The starting design is a 63-residue helical minibinder with no reliably predicted position on its target, a DUF3795 domain-containing protein from Oscillospiraceae. Nothing here is measured: every structure and every effect on binding is computed.

Target sequence: MQERVELLAPCGVYCGLCSRYLAAKKPCGGCRGPAAQLAVSCQKCAIRGCVQARGAGGCLTCASWPCKKLLPLYKNYRRRYQVDLPAFVAHIKTVGKPRALAALQESHRCPACGRLFSLQDGCCLHCLKKE

Starting design: NDFEELYKYFLYQFFKVMKRKKNSKRVMLKAINFLRIYRRARKEGDYADLIYAGPIKIRRLKR

Co-folded model of the target and the binder:
């Protein structure tokens, strides 16, 4: 079982558990990959654009963290998906990316069928649809 | 201990969501997953996984 550090988006979202990355048809390639492989709404992301324009490795080491561009994203993930991205960023800084990502991935593995489920869904859709 | 306080907080938030939403299957699946992660964290003494597990905002145990 392998987490992928390259799928950690500049903003702190793990693309490997993004619903668009996990999609069966035309999955997103991850925020650090080619723009053509992103969902249209993600191609216009101001956070990704800022990181690219600065030539930076990401937002986690930025002196302005968490900046005005990040705060709406972090609020949305907390409100809509009950995911605390600032707490996850702190976890990464404490234990390193590989361990933090492995733990995040295992917390999103369905205990009944073993399928990964997304941060956005918060539960296994396969098991949710079963009668 | 810290695990017991997290468990109580989870139950409180879980029942609040159940009363308001009445979408019991999705909430039940989230609760089952949280309890699985909670039991593993308690067994291993490592709180890290619990940050993201609940259907409701989870505070760090140390706080």
């Amino acid at each position: 079982m392998q987490e992928r550090v390259e799928l950690l988006a500049p903003c702190g979202v793990y693309c490997g558990l993004c619903s668009r990355y996990l999609a069966a048809k035309k999955p997103c390639g991850g925020c650090r990959g080619p723009a053509a492989q992103l969902a249209v709404s993600c191609q216009k992301c101001a956070i990704r654009g800022c990181v690219q324009a600065r030539g930076a490795g990401g937002c986690l080491t930025c002196a302005s963290w968490p900046c005005k561009k990040l705060l709406p994203l972090y609020k949305n993930y907390r409100r809509r998906y009950q995911v605390d991205l600032p707490a996850f960023v702190a976890h990464i800084k404490t234990v390193g990316k590989p361990r933090a990502l492995a733990a995040l991935q295992e917390s999103h593995r369905c205990p009944a069928c073993g399928r990964l489920f997304s941060l956005q869904d918060g539960c296994c859709l396969h098991c949710l649809k079963k009668e | 201990n810290d695990f017991e306080e997290l468990y109580k907080y989870f139950l409180y938030q879980f029942f609040k969501v159940m009363k308001r939403k009445k979408n019991s299957k999705r909430v039940m699946l989230k609760a089952i997953n949280f309890l699985r992660i909670y039991r593993r964290a308690r067994k291993e003494g490592d709180y890290a996984d619990l940050i993201y597990a609940g259907p409701i905002k989870i505070r760090r145990l140390k706080r």

Each variant edits the parent sequence, meaning the best binder so far.

The first variant combines R36N in helix 2, D46S in a loop and K57G in helix 3, none with assignable contacts beforehand. The prediction is that binding stays about flat. The binder still has no dependable placement to interpret, and the parent sequence stands.

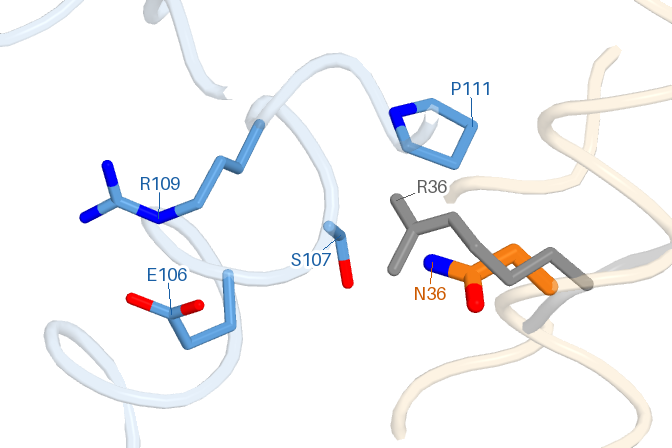
R36N is shown with target E106, S107, R109 and P111, with the old side chain gray, the new one orange and target residues blue. These views use one predicted model apiece and draw its polar contacts as dashes; the text follows the consensus of the predictions, so the two can differ.

Next come D49T, Y52F and A53V in helix 3, again without known contacts. They are predicted to enhance affinity greatly and are carried forward. A defined pose emerges: binder F52 rests against target A87, F88, H91 and L104, and its backbone hydrogen-bonds to that of target D84. Binder V53 meets target S107, while T49 grazes target A103 and S107. Shedding a charge and a ring hydroxyl plausibly suits this largely nonpolar patch, though no single edit can take the credit.

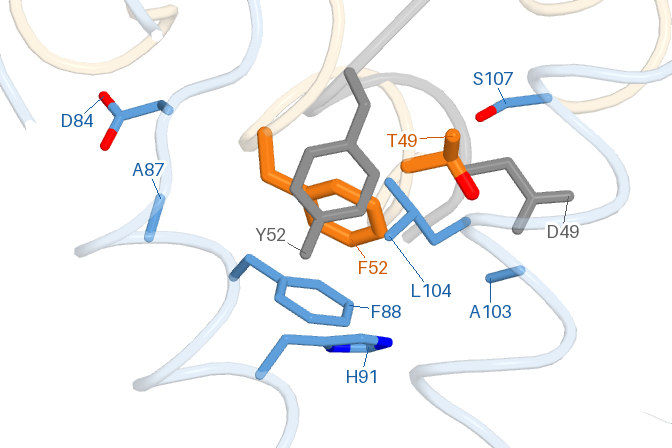
Y52F and D49T are shown with target A87, F88, H91, A103 and L104.

R59G, R60Q and R63Q remove arginines near the binder's C-terminus. Only R60 reaches the target, brushing its R78. The computed result: a far better binder, and the new parent sequence. The pose shifts, with binder Q60 hydrogen-bonding to target H108 and touching G122, and binder Q63 lying against target Q82. Helix 2 gains packing with target P111 and C123 but loses hydrogen bonds to the backbone of target D121, L128 and K130. Less positive charge near the target's arginines may favor this arrangement.

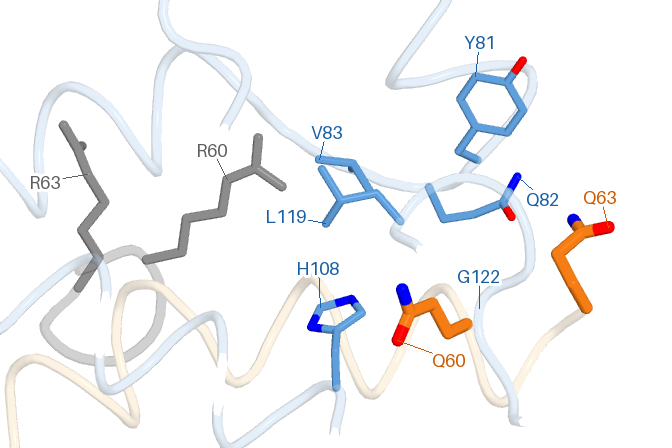
R60Q and R63Q are shown with target Q82, H108 and G122, the old binder overlaid on the new pose.

In K30R, G59A and Q63D, the original K30 contacts target C123, while G59 skims target Q82 and Q63 leans on it. One would expect this variant to bind much more weakly. Binder R30 hydrogen-bonds to the backbone of target D121 and G122, but binder L29 loses target P111 and binder Q60 loses target G122. The new bonds may not repay the lost packing, and the edits are dropped.

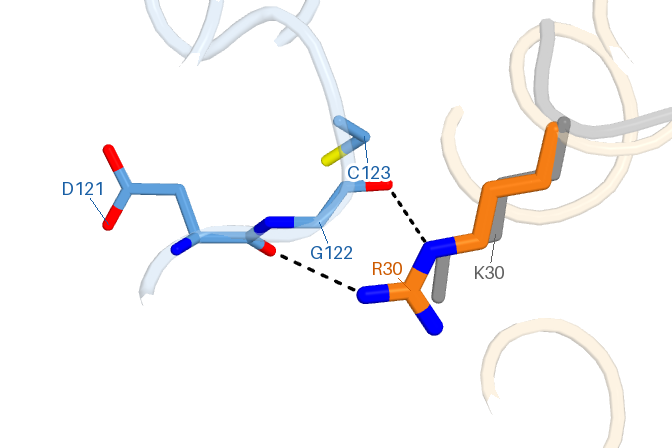
K30R is shown with target D121, G122 and C123.

K25R, L29R and F52D span both contacting helices. Binder K25 hydrogen-bonds to the target's C127 backbone, L29 touches target P111 and L128, and F52 now covers target A90, H91 and T94. The call is that predicted binding falls sharply. No reliable pose remains, perhaps because charges are costly to bury where hydrophobic side chains sat.

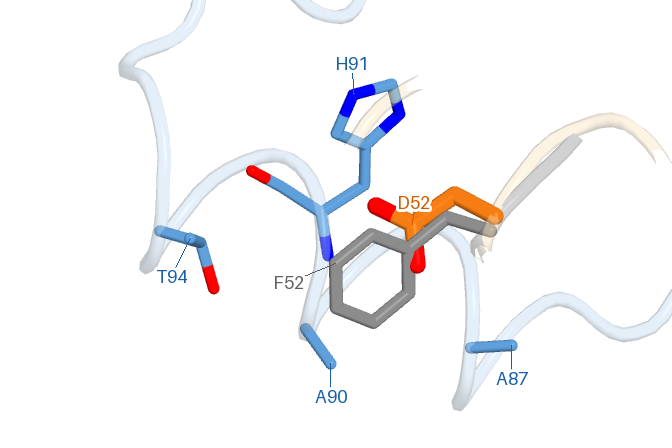
F52D is overlaid on the parent's pose beside target A87, A90, H91 and T94.

N33Y, R36L and Q60T replace polar residues. Binder N33 hydrogen-bonds to the backbone of target S107 and R109, R36 lies against target P111, and Q60 bonds to target H108. The set is predicted to reduce affinity greatly. The binder cannot be placed with confidence, possibly because the amides' hydrogen bonds depend on their particular reach.

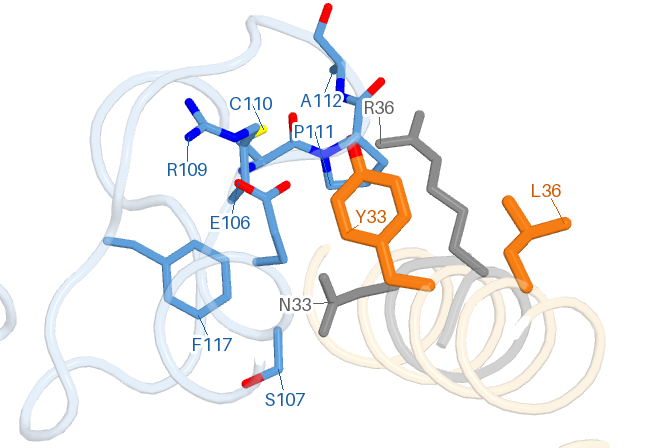
N33Y and R36L are overlaid on the parent's pose beside target S107, R109 and P111.

N33S and F52T shorten the amide that holds the target's backbone and the ring beside target H91. The modelled verdict: a much worse binder. Its position is uncertain; serine may fall short of the backbone, and threonine offers little of a ring's surface.

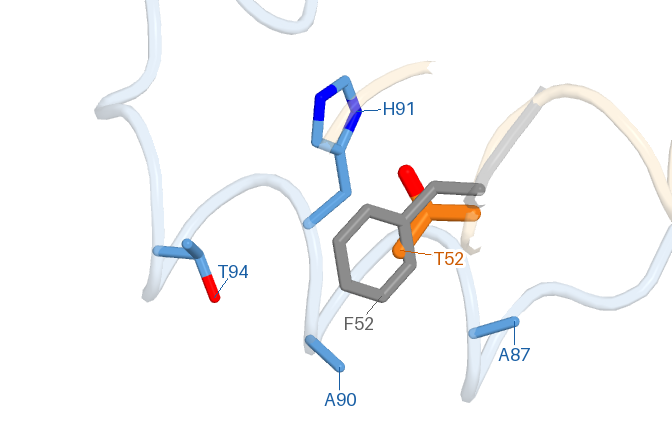
F52T is shown with target A87, A90, H91 and T94.

L29K, I37L and F52L alter side chains that touch target L128, S107 and H91, respectively. The variant is expected to bind far more weakly. No clear pose survives. The added charge could be responsible, but so could either leucine, since keeping hydrophobicity does not keep shape.

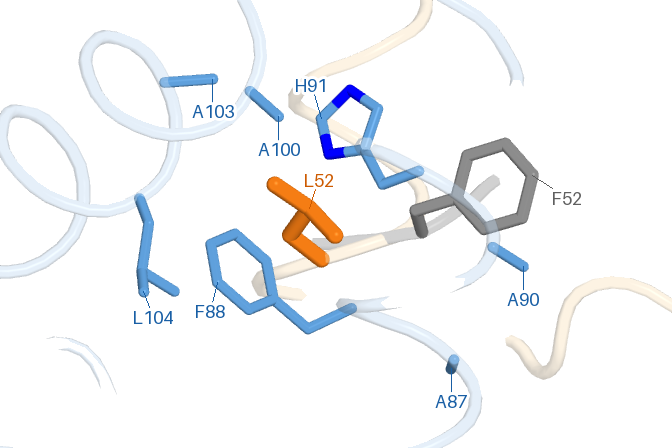
F52L is overlaid on the parent's pose beside target A87, H91 and L104.

K25R, R26L and D46E follow. Binder K25 lies along target C127 and L128, R26 contacts target C123 and L128, and D46 just reaches target R99. Here the call is a steep drop in computed binding. With no trustworthy pose the cause is unclear, though the helix 2 edits disturb more substantial contacts than the loop edit does.

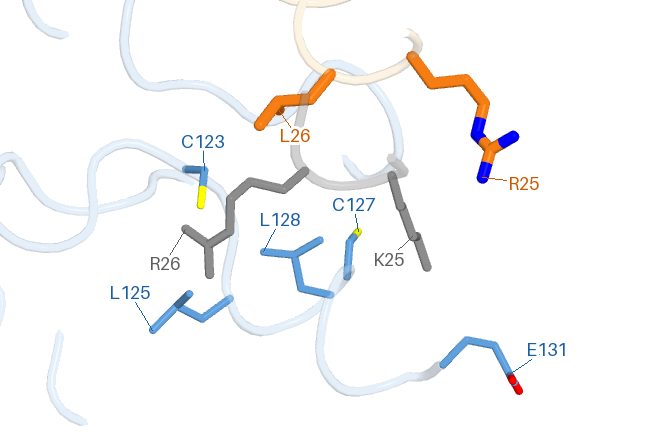
K25R and R26L are overlaid on the parent's pose beside target C123, C127 and L128.

R26S, F52H and I56M change the arginine beside target C123, the ring beside target H91, and an isoleucine loosely touching the patch around target V83. They are predicted to roughly preserve affinity, so the parent sequence stays. Binder H52 retains target A90 and H91 and hydrogen-bonds to the target's A87 backbone, while M56 settles against target V83, L104 and H108. Binder S26 keeps only target L128, and T49 loses target A103. Histidine's flat ring may stand in for phenylalanine's, or gains may offset losses.

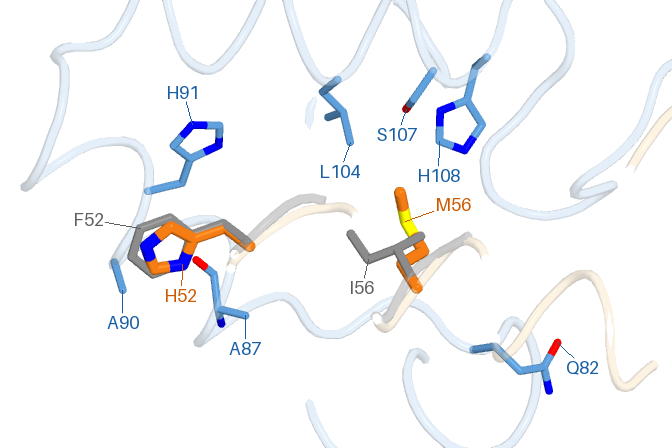
F52H and I56M are shown with target A87, H91, L104 and H108.

I32L and R36Q, both at residues touching target P111, come with F52Y beside target H91. The prediction: a far worse binder. Binder L32 and Q36 keep that proline, but Y52 meets target A87, F88 and H91, leaving A90 and T94. Binder L29 loses target P111, although helix 2 gains other contacts. The extra hydroxyl may reseat the ring unfavorably, but the contacts do not clearly explain so large a loss.

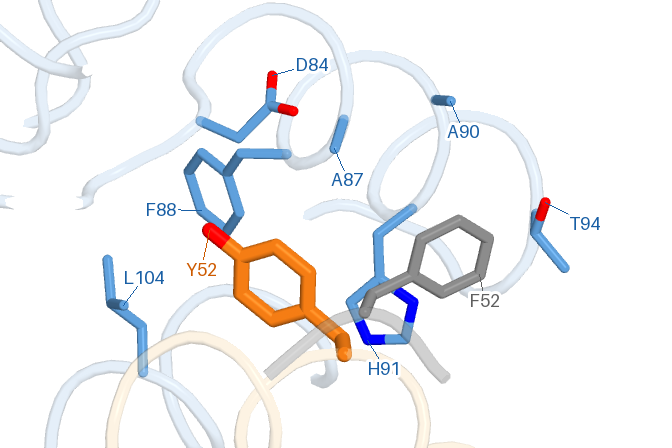
F52Y is shown with target A87, F88, A90, H91 and T94.

F52Y is then paired with K25Y and R26N, at residues that both touch target L128. One would expect much weaker binding than with the parent sequence. This time the placement itself is doubtful, suggesting that the long side chains early in helix 2 help to position the binder.

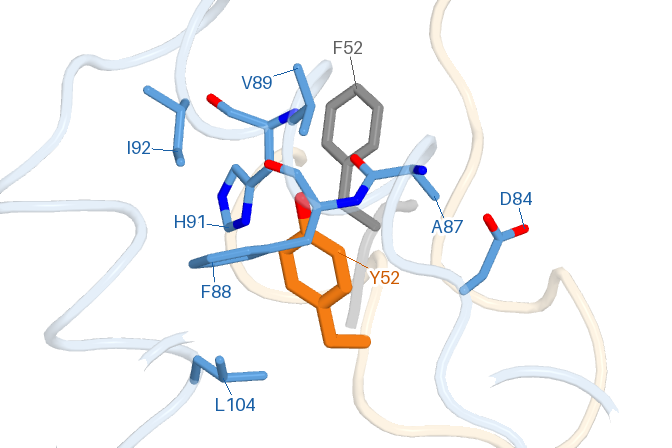
F52Y is overlaid on the parent's pose beside target A87, F88 and H91.

In I37F and A48P, the isoleucine sits against target S107 and the alanine grazes target H91 and V95. The call for this pair is that modelled binding is far down. No dependable pose results. Phenylalanine may crowd the interface, or proline may alter the start of helix 3.

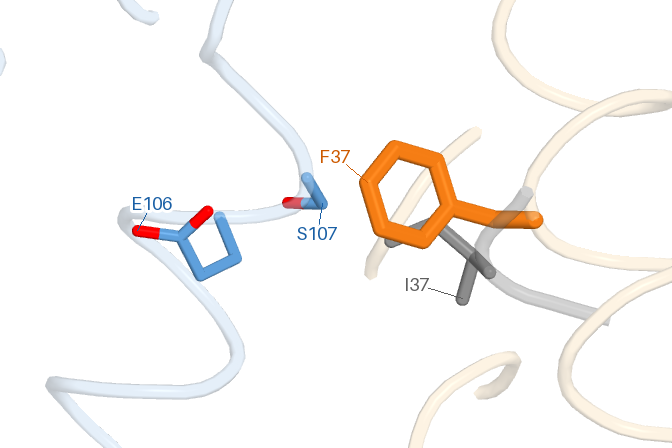
I37F is shown with target E106 and S107.

K30D, R36F and F52L replace residues contacting target C123, P111 and H91, respectively. They are predicted to reduce affinity severely. The pose is again unresolved. Losing the ring at binder position 52 is one candidate cause, and reversing the charge at position 30 is another.

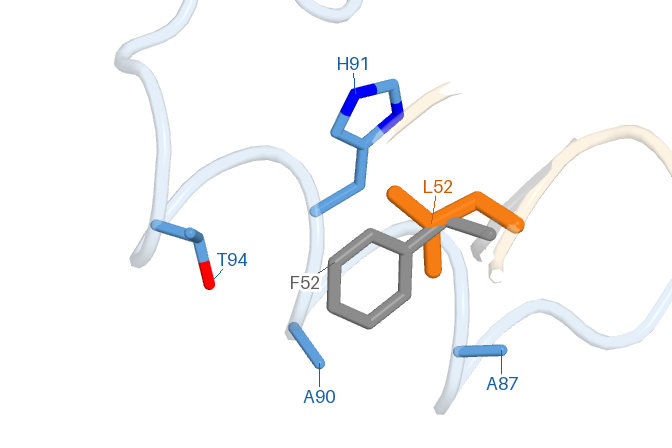
F52L is overlaid on the parent's pose beside target A90, H91 and T94.

K8R in helix 1 and L35M in helix 2 change residues with no persistent target contact. The predicted outcome: a better binder, which becomes the parent sequence. Neither new side chain engages the target steadily, but binder Q63 gains a hydrogen bond to the target's R80 backbone. The effect may be indirect; the contacts do not show how it arises.

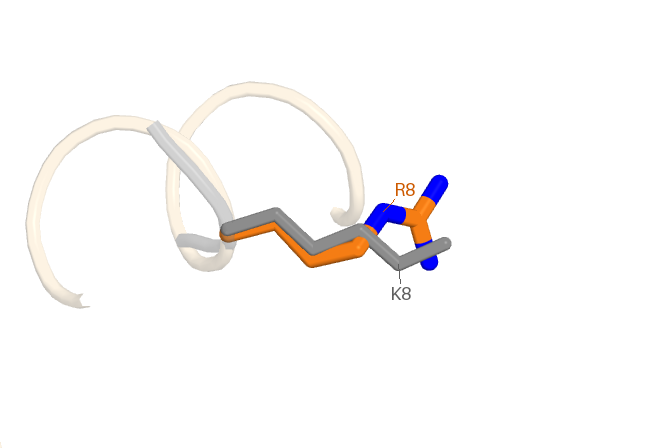
K8R is shown with no target residue near enough to draw.

G54A and I56V lie in helix 3, where G54 has no lasting target contact and I56 now rests on target V83. This variant would be expected to bind much more weakly. Binder V56 only skims target Q82, D84 and A87. Binder Q60 trades target H108 and G122 for Q82, and binder N33 loses its bond to target R109. Valine may be too short to seat the helix, although the alanine could contribute.

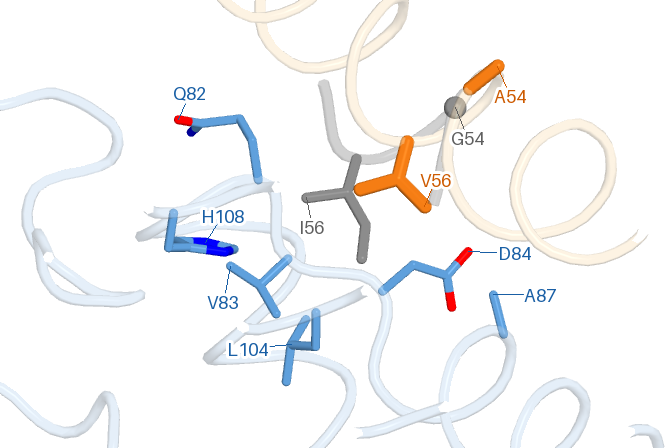
I56V and G54A are shown with target Q82, V83, D84 and H108.

Y7E, I32A and I56V alter a tyrosine with no regular target contact and the isoleucines touching target P111 and V83. The call is a large fall in predicted binding. None of the new residues holds a steady contact, and the pose shifts. Despite new hydrogen bonds from binder K25 and K30, binder N33 loses its bond to target R109, R26 leaves target L128, and F52 leaves target A90. Trimming both isoleucines probably removes useful packing.

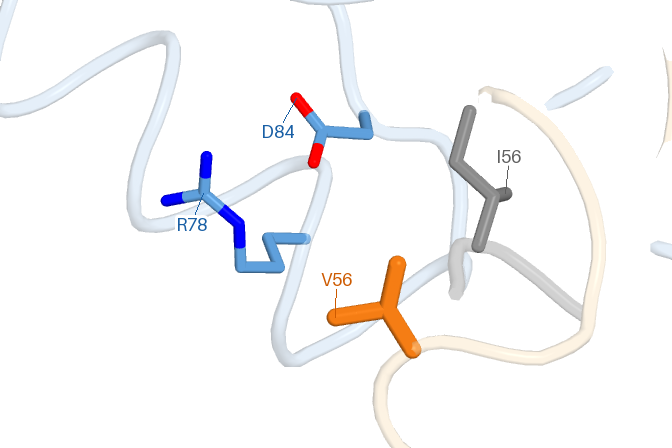
I56V is shown with target R78 and D84, the old binder overlaid on the new pose.

The best design carries K8R, L35M, D49T, Y52F, A53V, R59G, R60Q and R63Q. It has a confidently modelled interface and is predicted to bind far better than the start.

Final sequence: NDFEELYRYFLYQFFKVMKRKKNSKRVMLKAINFMRIYRRARKEGDYATLIFVGPIKIGQLKQ

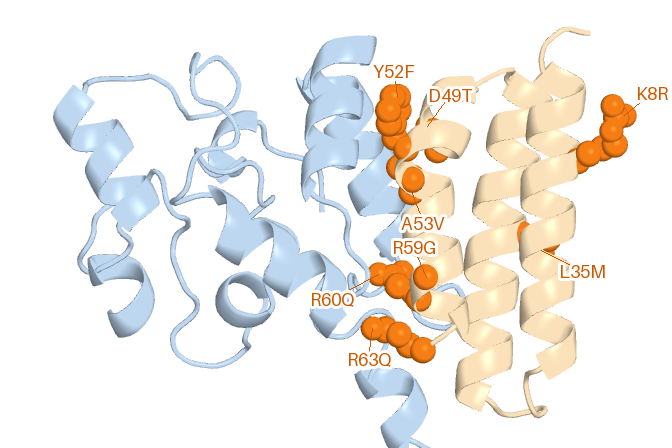
The final complex shows the target in pale blue, the binder in pale orange, and side chains that differ from the start as orange spheres.

For this target, the predictions favor a binder that engages through helices 2 and 3, although edits always come in groups, so individual preferences are inferred. On helix 2, they favor long side chains at K25, R26 and K30 along the target's C123 to L128 stretch, and hydrophobic L29, I32 and I37 against target L128, P111 and S107, respectively. Binder N33 and R36, joined by K57 from helix 3, supply hydrogen bonds to the target's backbone between E106 and R109.

On helix 3, they favor phenylalanine at position 52 against target A87, A90, H91 and T94, and a hydrophobic residue larger than valine at 56 against target V83. Histidine and methionine, respectively, appear tolerated there in combination. Neutral glutamines at binder positions 60 and 63 suit target H108 and the target's R80 backbone. The predictions argue against an arginine-rich C-terminus, a charge at binder position 29, replacing N33, and tyrosine or a nonaromatic residue at 52.